Minibinder variants against phosphoribosylglycinamide formyltransferase

The target is phosphoribosylglycinamide formyltransferase.

Target sequence: MSKKIAVFASGNGFNFQVIAEQFPVEFVFSDHRDAYVLERAEKLGVTAHAFELKEFDNKVAYEEAIVTLLEKYDIDVVCLAGYMKIVGPTLLAAYEGRIINIHPAYLPEFPGAHGIDDAWEAGVDQSGVTIHWVDNGVDTGKVIKQVRVPRLADDTIDSFEARIHEAEYKLYPEVLESLGVEKK

Starting binder sequence: RRRRVWKRKDLVSEDVDFQEAFEEYVRLLGEKFNLDPQLVRKYEGDARRIKNFDDAMDEALDFIYYFGLSDEYIDRLEEHLEEFQERQR

Modelled complex:
């Protein structure tokens, strides 16, 4: 049977767009009620949910609501795609081994939220994109798949970033297929 | 669901450098509580997305909850932002 996925995003949702165009997505979740990804979901006919952290007494309660939602839809894999909050212990424990993330560098190179900028500032010949399992660290989970992305002699930071994003748009669908998510 | 209400939002100018103010605050808390520097740096990384008061408070909630810090440090961020704007002037 095809694996069921939910996509988590905090903002524009470019990776969500690419995923949802190719695969059934049970829902998109955002931690911001005004995130553009929610508009993308509406246009694509994908169910959307949003909960803001400030609406809850604490992060345990927040993540319990997320887990309840994931269980309601029988989600097999949580796909983080521009989700900016750290996955806390409640969500991690409930979905251990079932949460994946995409990072715009070749891990363990350039971990953290500045991966593209750090690679640019370091002047490397290439960076990459990594998809990995989420564990209790930041960008420390087991790698599923990664690719190298070259920095070209005539790149600006913007063209370098764009090439990294293009690689993300190829890699995420490949990984989802490898995990047993069937295309539409 | 309950929503938090920010007491000092109207007292803090929109042209404050919220990114620097937030980064300063999490560094101070990281030092005060001897927090893992790698995890603190993750929150400093997100500061490029901190463009206004509401962004700063949202990131502070996540930081404070993740490290299990007292809710008083949410209120103290509001005070920090107000104090930061006075130094910025």
């Amino acid at each position: 049977m095809s694996k069921k996925i939910a996509v988590f995003a905090s903002g524009n949702g470019f990776n969500f767009q690419v995923i949802a165009e190719q695969f059934p997505v049970e829902f998109v979740f955002s931690d911001h009620r005004d995130a553009y990804v929610l508009e993308r979901a509406e246009k694509l006919g994908v169910t959307a949910h949003a909960f803001e952290l400030k609406e809850f007494d604490n992060k345990v309660a927040y993540e319990e609501a997320i887990v309840t939602l994931l269980e309601k839809y029988d989600i097999d894999v949580v796909c983080l795609a521009g989700y900016m909050k750290i996955v806390g212990p409640t969500l991690l424990a409930a979905y251990e081994g079932r949460i994946i993330n995409i990072h715009p560098a070749y891990l363990p190179e350039f971990p953290g939220a500045h991966g593209i900028d750090d690679a640019w500032e370091a002047g490397v010949d290439q960076s990459g994109v990594t998809i990995h399992w989420v564990d209790n660290g930041v960008d420390t989970g087991k790698v599923i798949k990664q690719v190298r992305v070259p920095r070209l002699a005539d790149d600006t930071i913007d063209s370098f970033e764009a090439r990294i994003h293009e690689a993300e748009y190829k890699l995420y669908p490949e990984v989802l297929e490898s995990l047993g998510v069937e295309k539409k | 669901r309950r929503r938090r209400v920010w007491k000092r939002k109207d007292l803090v100018s929109e042209d404050v450098d919220f990114q620097e103010a937030f980064e300063e605050y999490v560094r101070l808390l990281g030092e005060k509580f001897n927090l893992d520097p790698q995890l603190v740096r993750k929150y400093e990384g997100d500061a490029r997305r901190i463009k206004n008061f509401d962004d700063a408070m949202d990131e502070a909630l996540d930081f404070i909850y993740y490290f299990g810090l007292s809710d008083e440090y949410i209120d103290r961020l509001e005070e920090h932002l107000e104090e930061f704007q006075e130094r910025q002037r």

All structures and binding changes described here are computational predictions, not experimental observations.

The first design makes the edit D62M in the binder's third helix. Binder D62 lies against target L53 and K85 and forms a salt bridge with target K59. It would seem that D62M leaves predicted affinity lower. The variant cannot be placed reliably on the target, but a likely cause is that methionine has no charge to offer K59. The starting binder remains the incumbent, the best design so far.

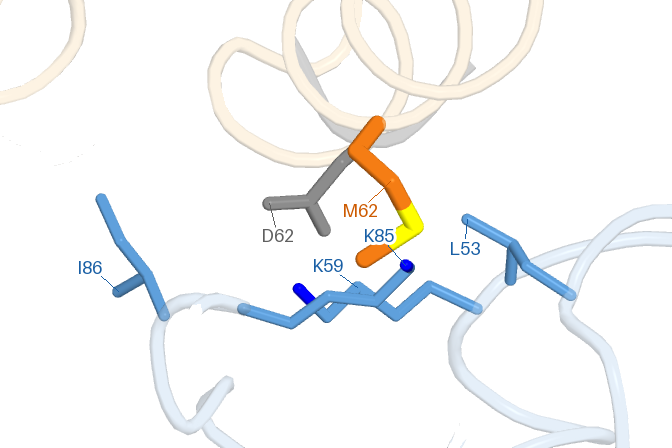
D62M laid onto the earlier pose, with the old side chain in gray, the new one in orange, and target L53, K59, K85 and I86 in blue. Only one of the repeated predictions is pictured each time, with dashes for its possible hydrogen bonds; the text goes by what most predictions agree on, which may be fewer bonds.

D62S replaces the same aspartate, the partner of target K59, with a small polar residue. Scoring D62S predicts poorer binding. Again no dependable bound structure emerges. That both serine and methionine fall short suggests that the missing charge is the problem.

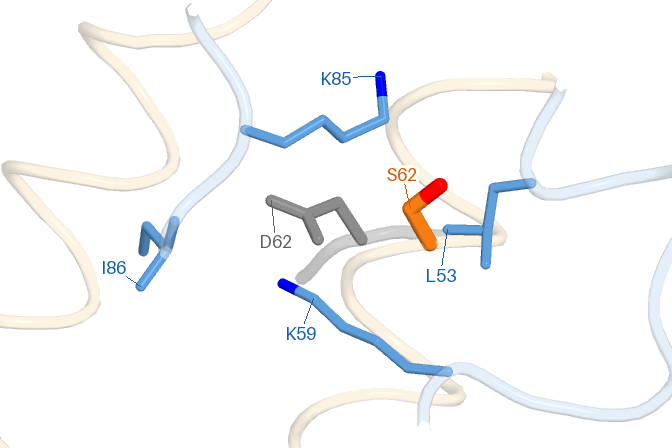
D62S with target L53, K59, K85 and I86.

Y65W enlarges an aromatic residue on helix 3. The tyrosine rests on target L53, N58 and K59 and hydrogen bonds to the backbone of target D57. Y65W is expected to improve binding greatly. The tryptophan keeps the three packing partners and lies against D57 in place of the hydrogen bond. Nearby, binder D62 gains a hydrogen bond to the backbone of target I86, and binder Y66 reaches target G88. The broader ring probably covers this patch more fully. This design becomes the incumbent.

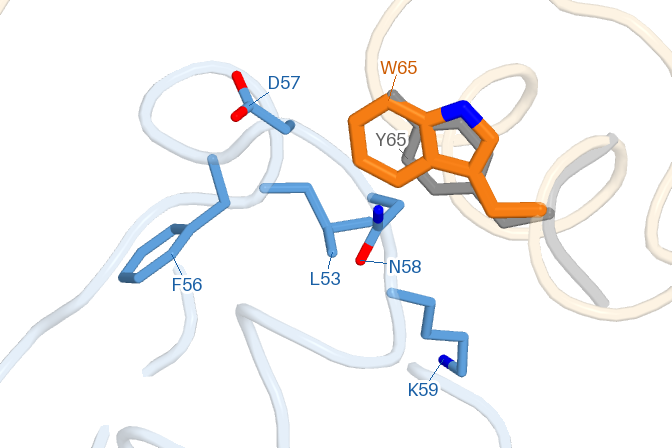
Y65W with target L53, F56, D57, N58 and K59.

D46L puts a hydrophobic side chain on helix 2, where the aspartate only grazes target H114. Against the target, the D46L variant is predicted to outperform the incumbent. The leucine settles on target M84 and I86, nonpolar residues that plausibly suit it better than they suit a carboxylate. Binder K42 also gains a salt bridge to target D139, and binder R48 gains packing and a hydrogen bond with target H114. D46L is carried forward.

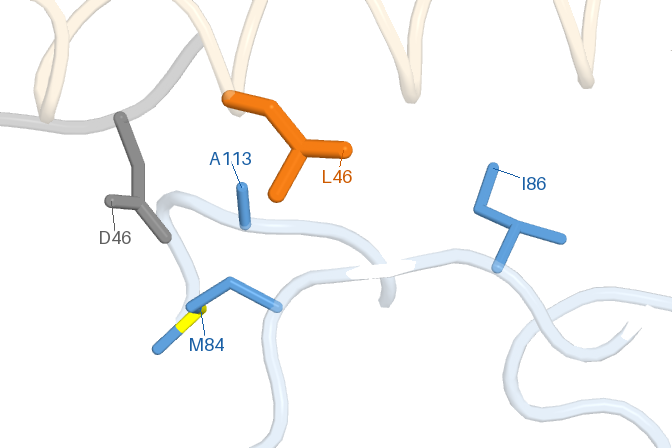
D46L with target M84, I86 and A113, the old binder laid onto the new pose.

D58Q removes a charge from helix 3. Binder D58 has mixed surroundings, pairing with target K85 while sitting near the like charge of target D31. It would seem that D58Q leaves modelled affinity far lower. With no reliable placement, the glutamine's contacts are unknown. The salt bridge may be worth more than any relief from repulsion.

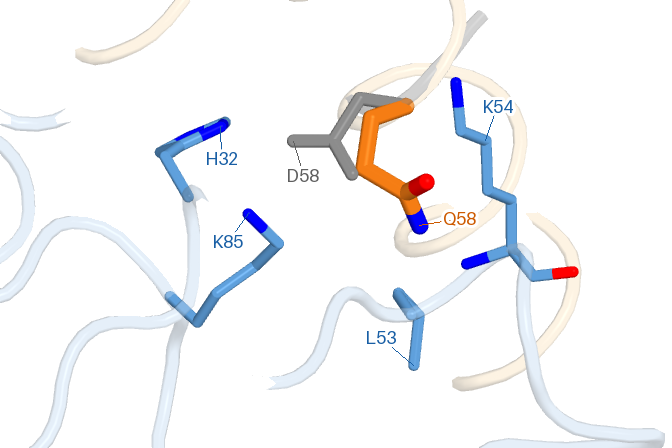
D58Q laid onto the earlier pose, with target H32, L53, K54 and K85.

The next design combines D62Y and W65H. Binder D62 engages target L53, K59, K85 and the I86 backbone, while binder W65 covers target L53 and D57 through K59. Scoring the pair predicts much poorer binding. The bound arrangement is uncertain. Losing a charge and shrinking a ring, both beside target K59, could each contribute, and this design cannot separate them.

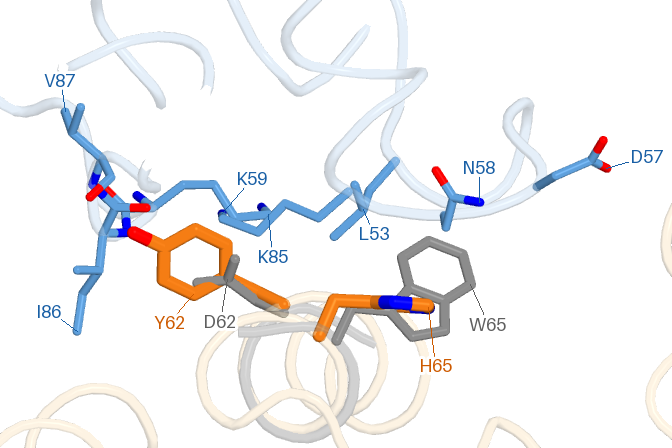
D62Y and W65H laid onto the earlier pose, with target residues including L53, D57, K59 and K85.

R49Y and L77F come together. Binder R49, on helix 2, leans on target M84, and binder L77, on helix 4, has no lasting target contact. The pair is expected to improve binding. Y49 still lies on M84, F77 makes no steady contact, and binder R48 gains a hydrogen bond to the backbone of target A113. The contacts do not show which edit is responsible. Both pass into the incumbent.

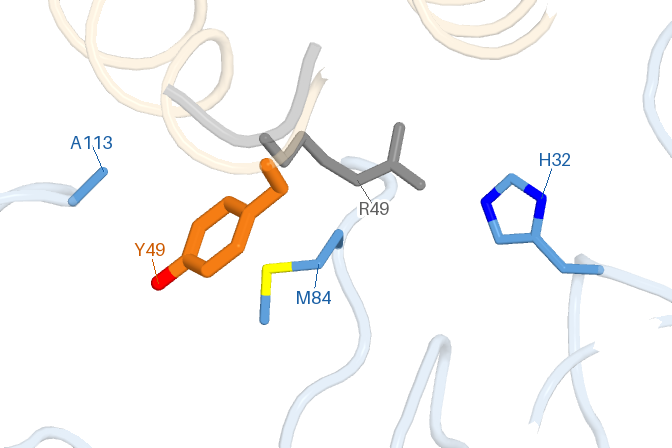
R49Y with target H32, M84 and A113.

E23R reverses a charge on helix 1, at a position with no consistent target contact. Against the target, the E23R variant is predicted to perform about on par with the incumbent. The arginine finds no partner either, which probably explains the result, although binder R3 now touches target K54. The edit is not kept.

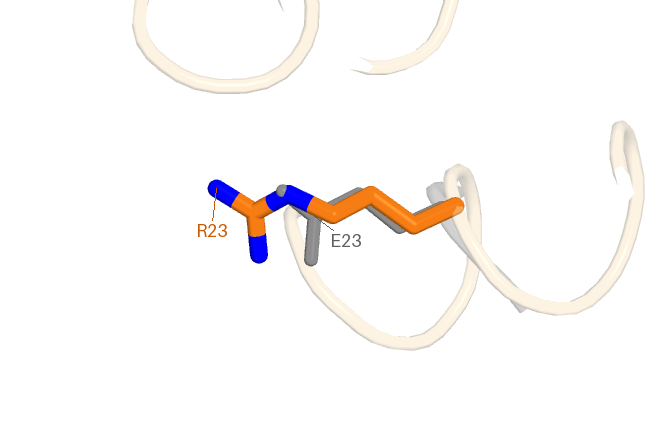
E23R, with no target residue close enough to be drawn.

E59W and L61F add two aromatic rings to helix 3. Binder E59 forms a salt bridge with target K85, and binder L61 sits against target L53 and K54. It would seem that the pair leaves computed affinity much lower. W59 trades the salt bridge for packing on target M84 and K85. F61 keeps the leucine's partners, but the backbone hydrogen bond between binder R4 and target K54 disappears. Added bulk may be disturbing the fit around K54.

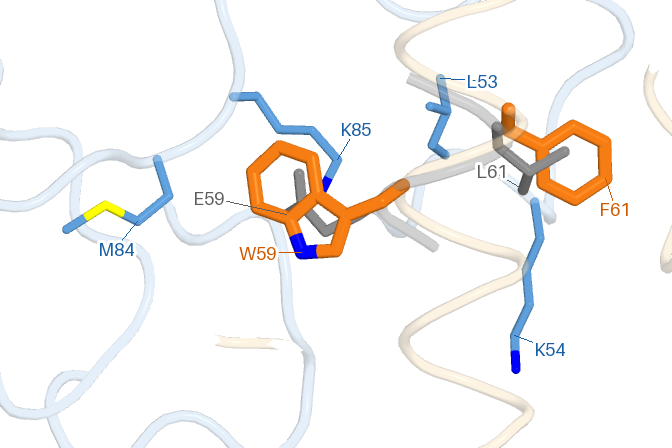
E59W and L61F with target L53, K54, M84 and K85.

D62W puts a large ring in place of the aspartate that pairs with target K59 and contacts target L53, K85 and I86. Scoring D62W predicts poorer binding. The tryptophan keeps the hydrogen bond to the I86 backbone and spreads over target L53, K59, Y62, E63 and K85. The salt bridge is gone, however, and other contacts shift, with binder L46 leaving target I86 and binder L61 leaving target K54. Wider packing apparently does not make up for the charge pair.

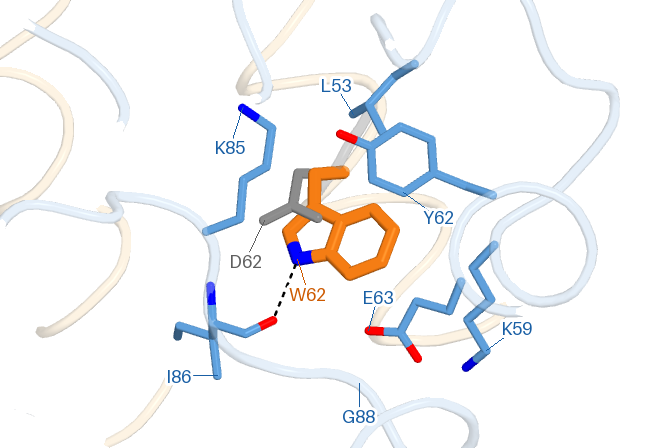
D62W with target L53, K59, Y62, E63, K85, I86 and G88.

K42Y and W65D alter helices 2 and 3 at once. Binder K42 lies along target I86 and V138 and pairs with target D139, while binder W65 covers target L53 and D57 through K59. Against the target, this variant is predicted to do worse than the incumbent. Y42 adds target G112 and A113 but loses the salt bridge. D65 keeps N58 and K59 and hydrogen bonds to the K59 backbone, but gives up L53 and D57. Either loss could account for the decline.

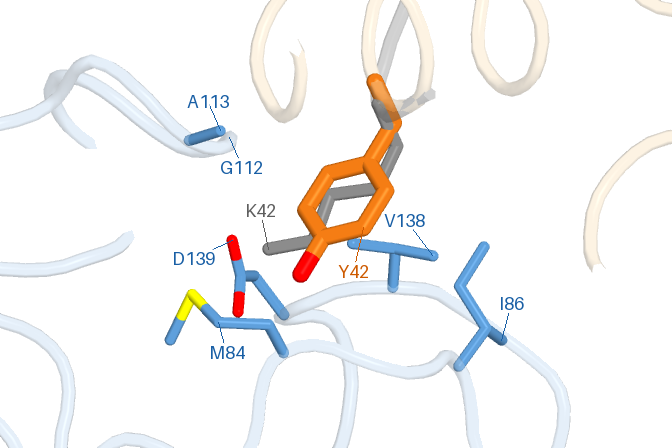
K42Y with target M84, I86, G112, A113, V138 and D139.

R2E reverses a charge in the binder's N-terminal loop, where R2 forms a salt bridge with target D57. R2E is expected to leave binding about as it is. The glutamate only brushes target K54 and E55. The lost bridge seems to contribute little, as is common for charge pairs exposed to water. The incumbent keeps R2.

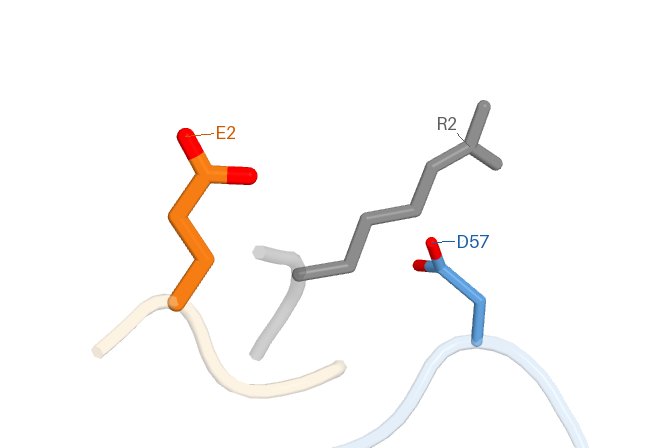
R2E with target D57.

D58Y places an aromatic ring where the aspartate pairs with target K85 near target D31. It would seem that D58Y leaves predicted affinity far lower. The tyrosine instead lies against target K54 and hydrogen bonds to it, and binder K42 loses its bridge to target D139. As with glutamine, giving up the short acidic side chain beside K85 is the likely cost.

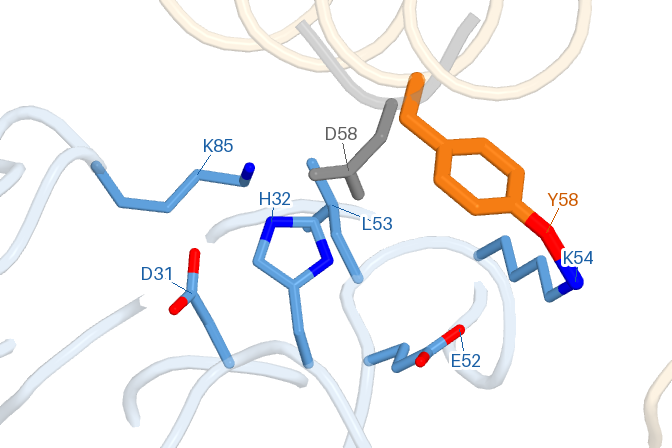
D58Y with target D31, H32, E52, L53, K54 and K85.

Y49D and E59L replace the binder tyrosine on target M84 and the binder glutamate paired with target K85. Scoring the two edits predicts roughly unchanged binding. D49 only skims target M84 and H114, and L59 scarcely reaches M84. Binder G45 gains a backbone hydrogen bond to H114, while binder R48 loses its bond to target A113. Neither original side chain appears essential, though opposing effects could be cancelling. The incumbent stands.

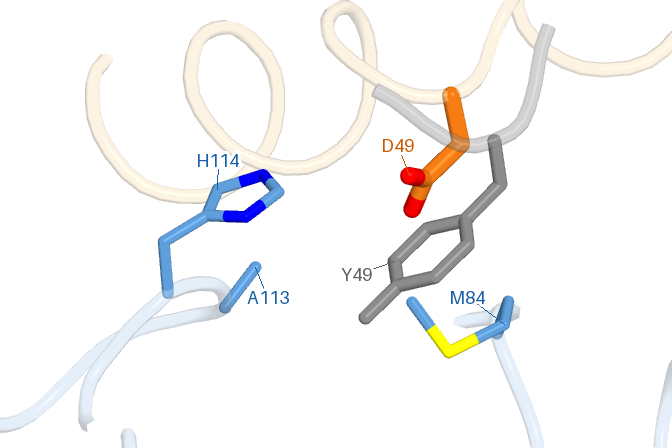
Y49D with target M84, A113 and H114.

D58E and L61F lengthen the acid that pairs with target K85 and enlarge the residue resting on target L53 and K54. Together they are expected to weaken binding greatly. E58 retains the salt bridge and lies against L53 and K85, and F61 keeps the leucine's partners. Yet binder R4 again loses its backbone bond to K54, and binder D62 loses its contacts with target K85 and I86. Crowding is a plausible cause, but the effect of D58E alone is unknown.

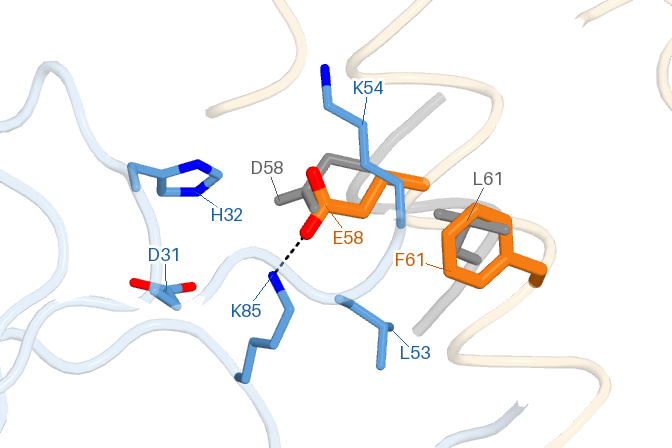
D58E and L61F with target D31, H32, L53, K54 and K85.

D62Y now appears alone, replacing the aspartate that bridges to target K59 and bonds to the backbone of target I86. Against the target, the D62Y variant is predicted to perform far worse than the incumbent. The tyrosine keeps that hydrogen bond and touches target L53, K85 and I86, while binder L39 and K42 lose their respective contacts with target V138 and D139. Like every other replacement here, it lacks the negative charge, the likeliest shared cause.

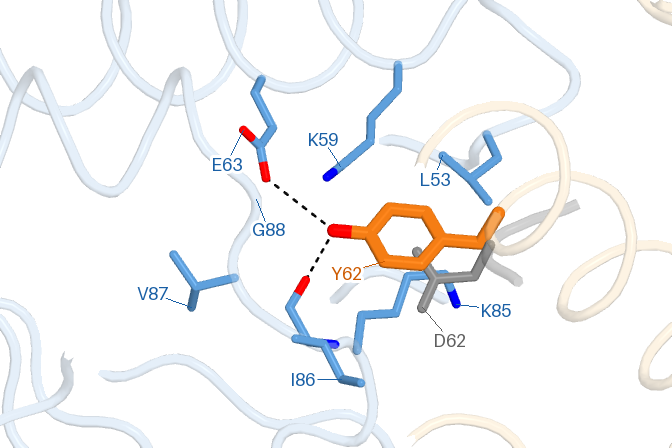
D62Y with target L53, K59, E63, K85, I86, V87 and G88.

E59W on its own replaces the helix 3 glutamate that pairs with target K85. It would seem that E59W leaves computed affinity about where it was. The tryptophan lies on target M84 and K85, perhaps offsetting the lost salt bridge, and the edit is not kept. This points to L61F, alone or in combination, as the source of the large drop when the two are paired.

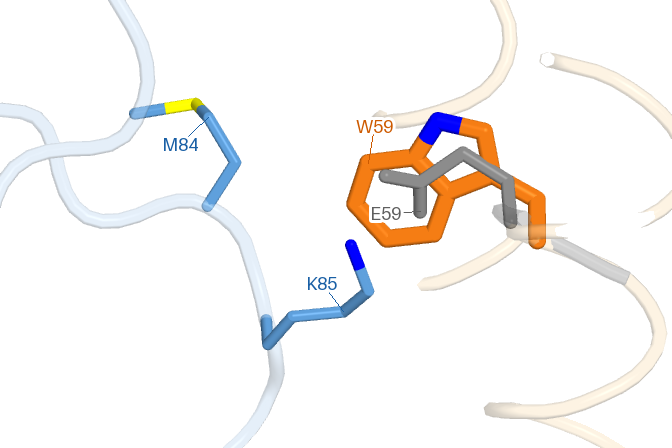
E59W with target M84 and K85.

G45Q adds a side chain on helix 2, where glycine makes only glancing contact with target A113 and H114. Scoring G45Q predicts essentially unchanged binding. The glutamine lies against target G112, A113 and H114, hydrogen bonds to the A113 backbone, and bonds to H114 through its own backbone. The contacts do not explain why this brings no gain. The incumbent keeps its glycine.

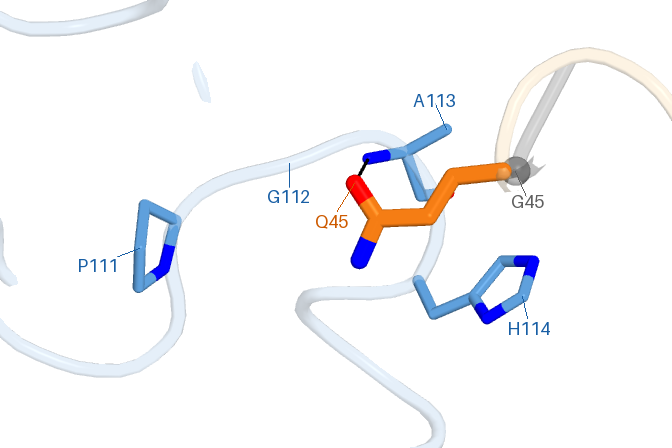
G45Q with target P111, G112, A113 and H114.

The best design of the series carries D46L, R49Y, Y65W and L77F. It is predicted to bind far better than the starting binder, and its interface is modelled with confidence.

Final binder sequence: RRRRVWKRKDLVSEDVDFQEAFEEYVRLLGEKFNLDPQLVRKYEGLARYIKNFDDAMDEALDFIWYFGLSDEYIDRFEEHLEEFQERQR

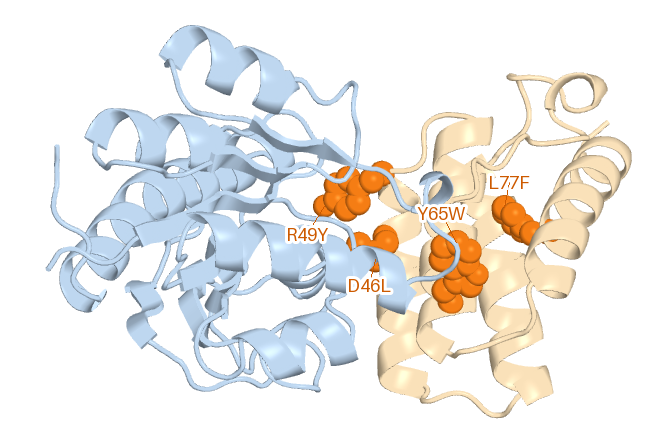
The whole final complex, with the target in pale blue, the binder in pale orange, and side chains that differ from the start as orange spheres.

The predictions favor a binder whose third helix combines short acids with well-fitted hydrophobic residues. They prefer aspartate at binder positions 58 and 62, facing target K85 and K59 respectively, tryptophan at 65 over target L53 and D57 through K59, and leucine at 61 against target L53 and K54. On helix 2 they favor leucine over aspartate at 46, beside target M84 and I86. Binder Y49 and F77 help as a pair, with neither credited alone, and binder positions 2, 23, 45 and 59 tolerate the single edits tried without benefiting.

The predictions argue against neutral residues at binder positions 58 and 62, even ones that touch more of the target. They also disfavor K42Y combined with W65D, and probably phenylalanine at 61. Added packing tends to be rewarded where it leaves the salt bridges of binder D58 and D62 and the surrounding backbone hydrogen bonds intact.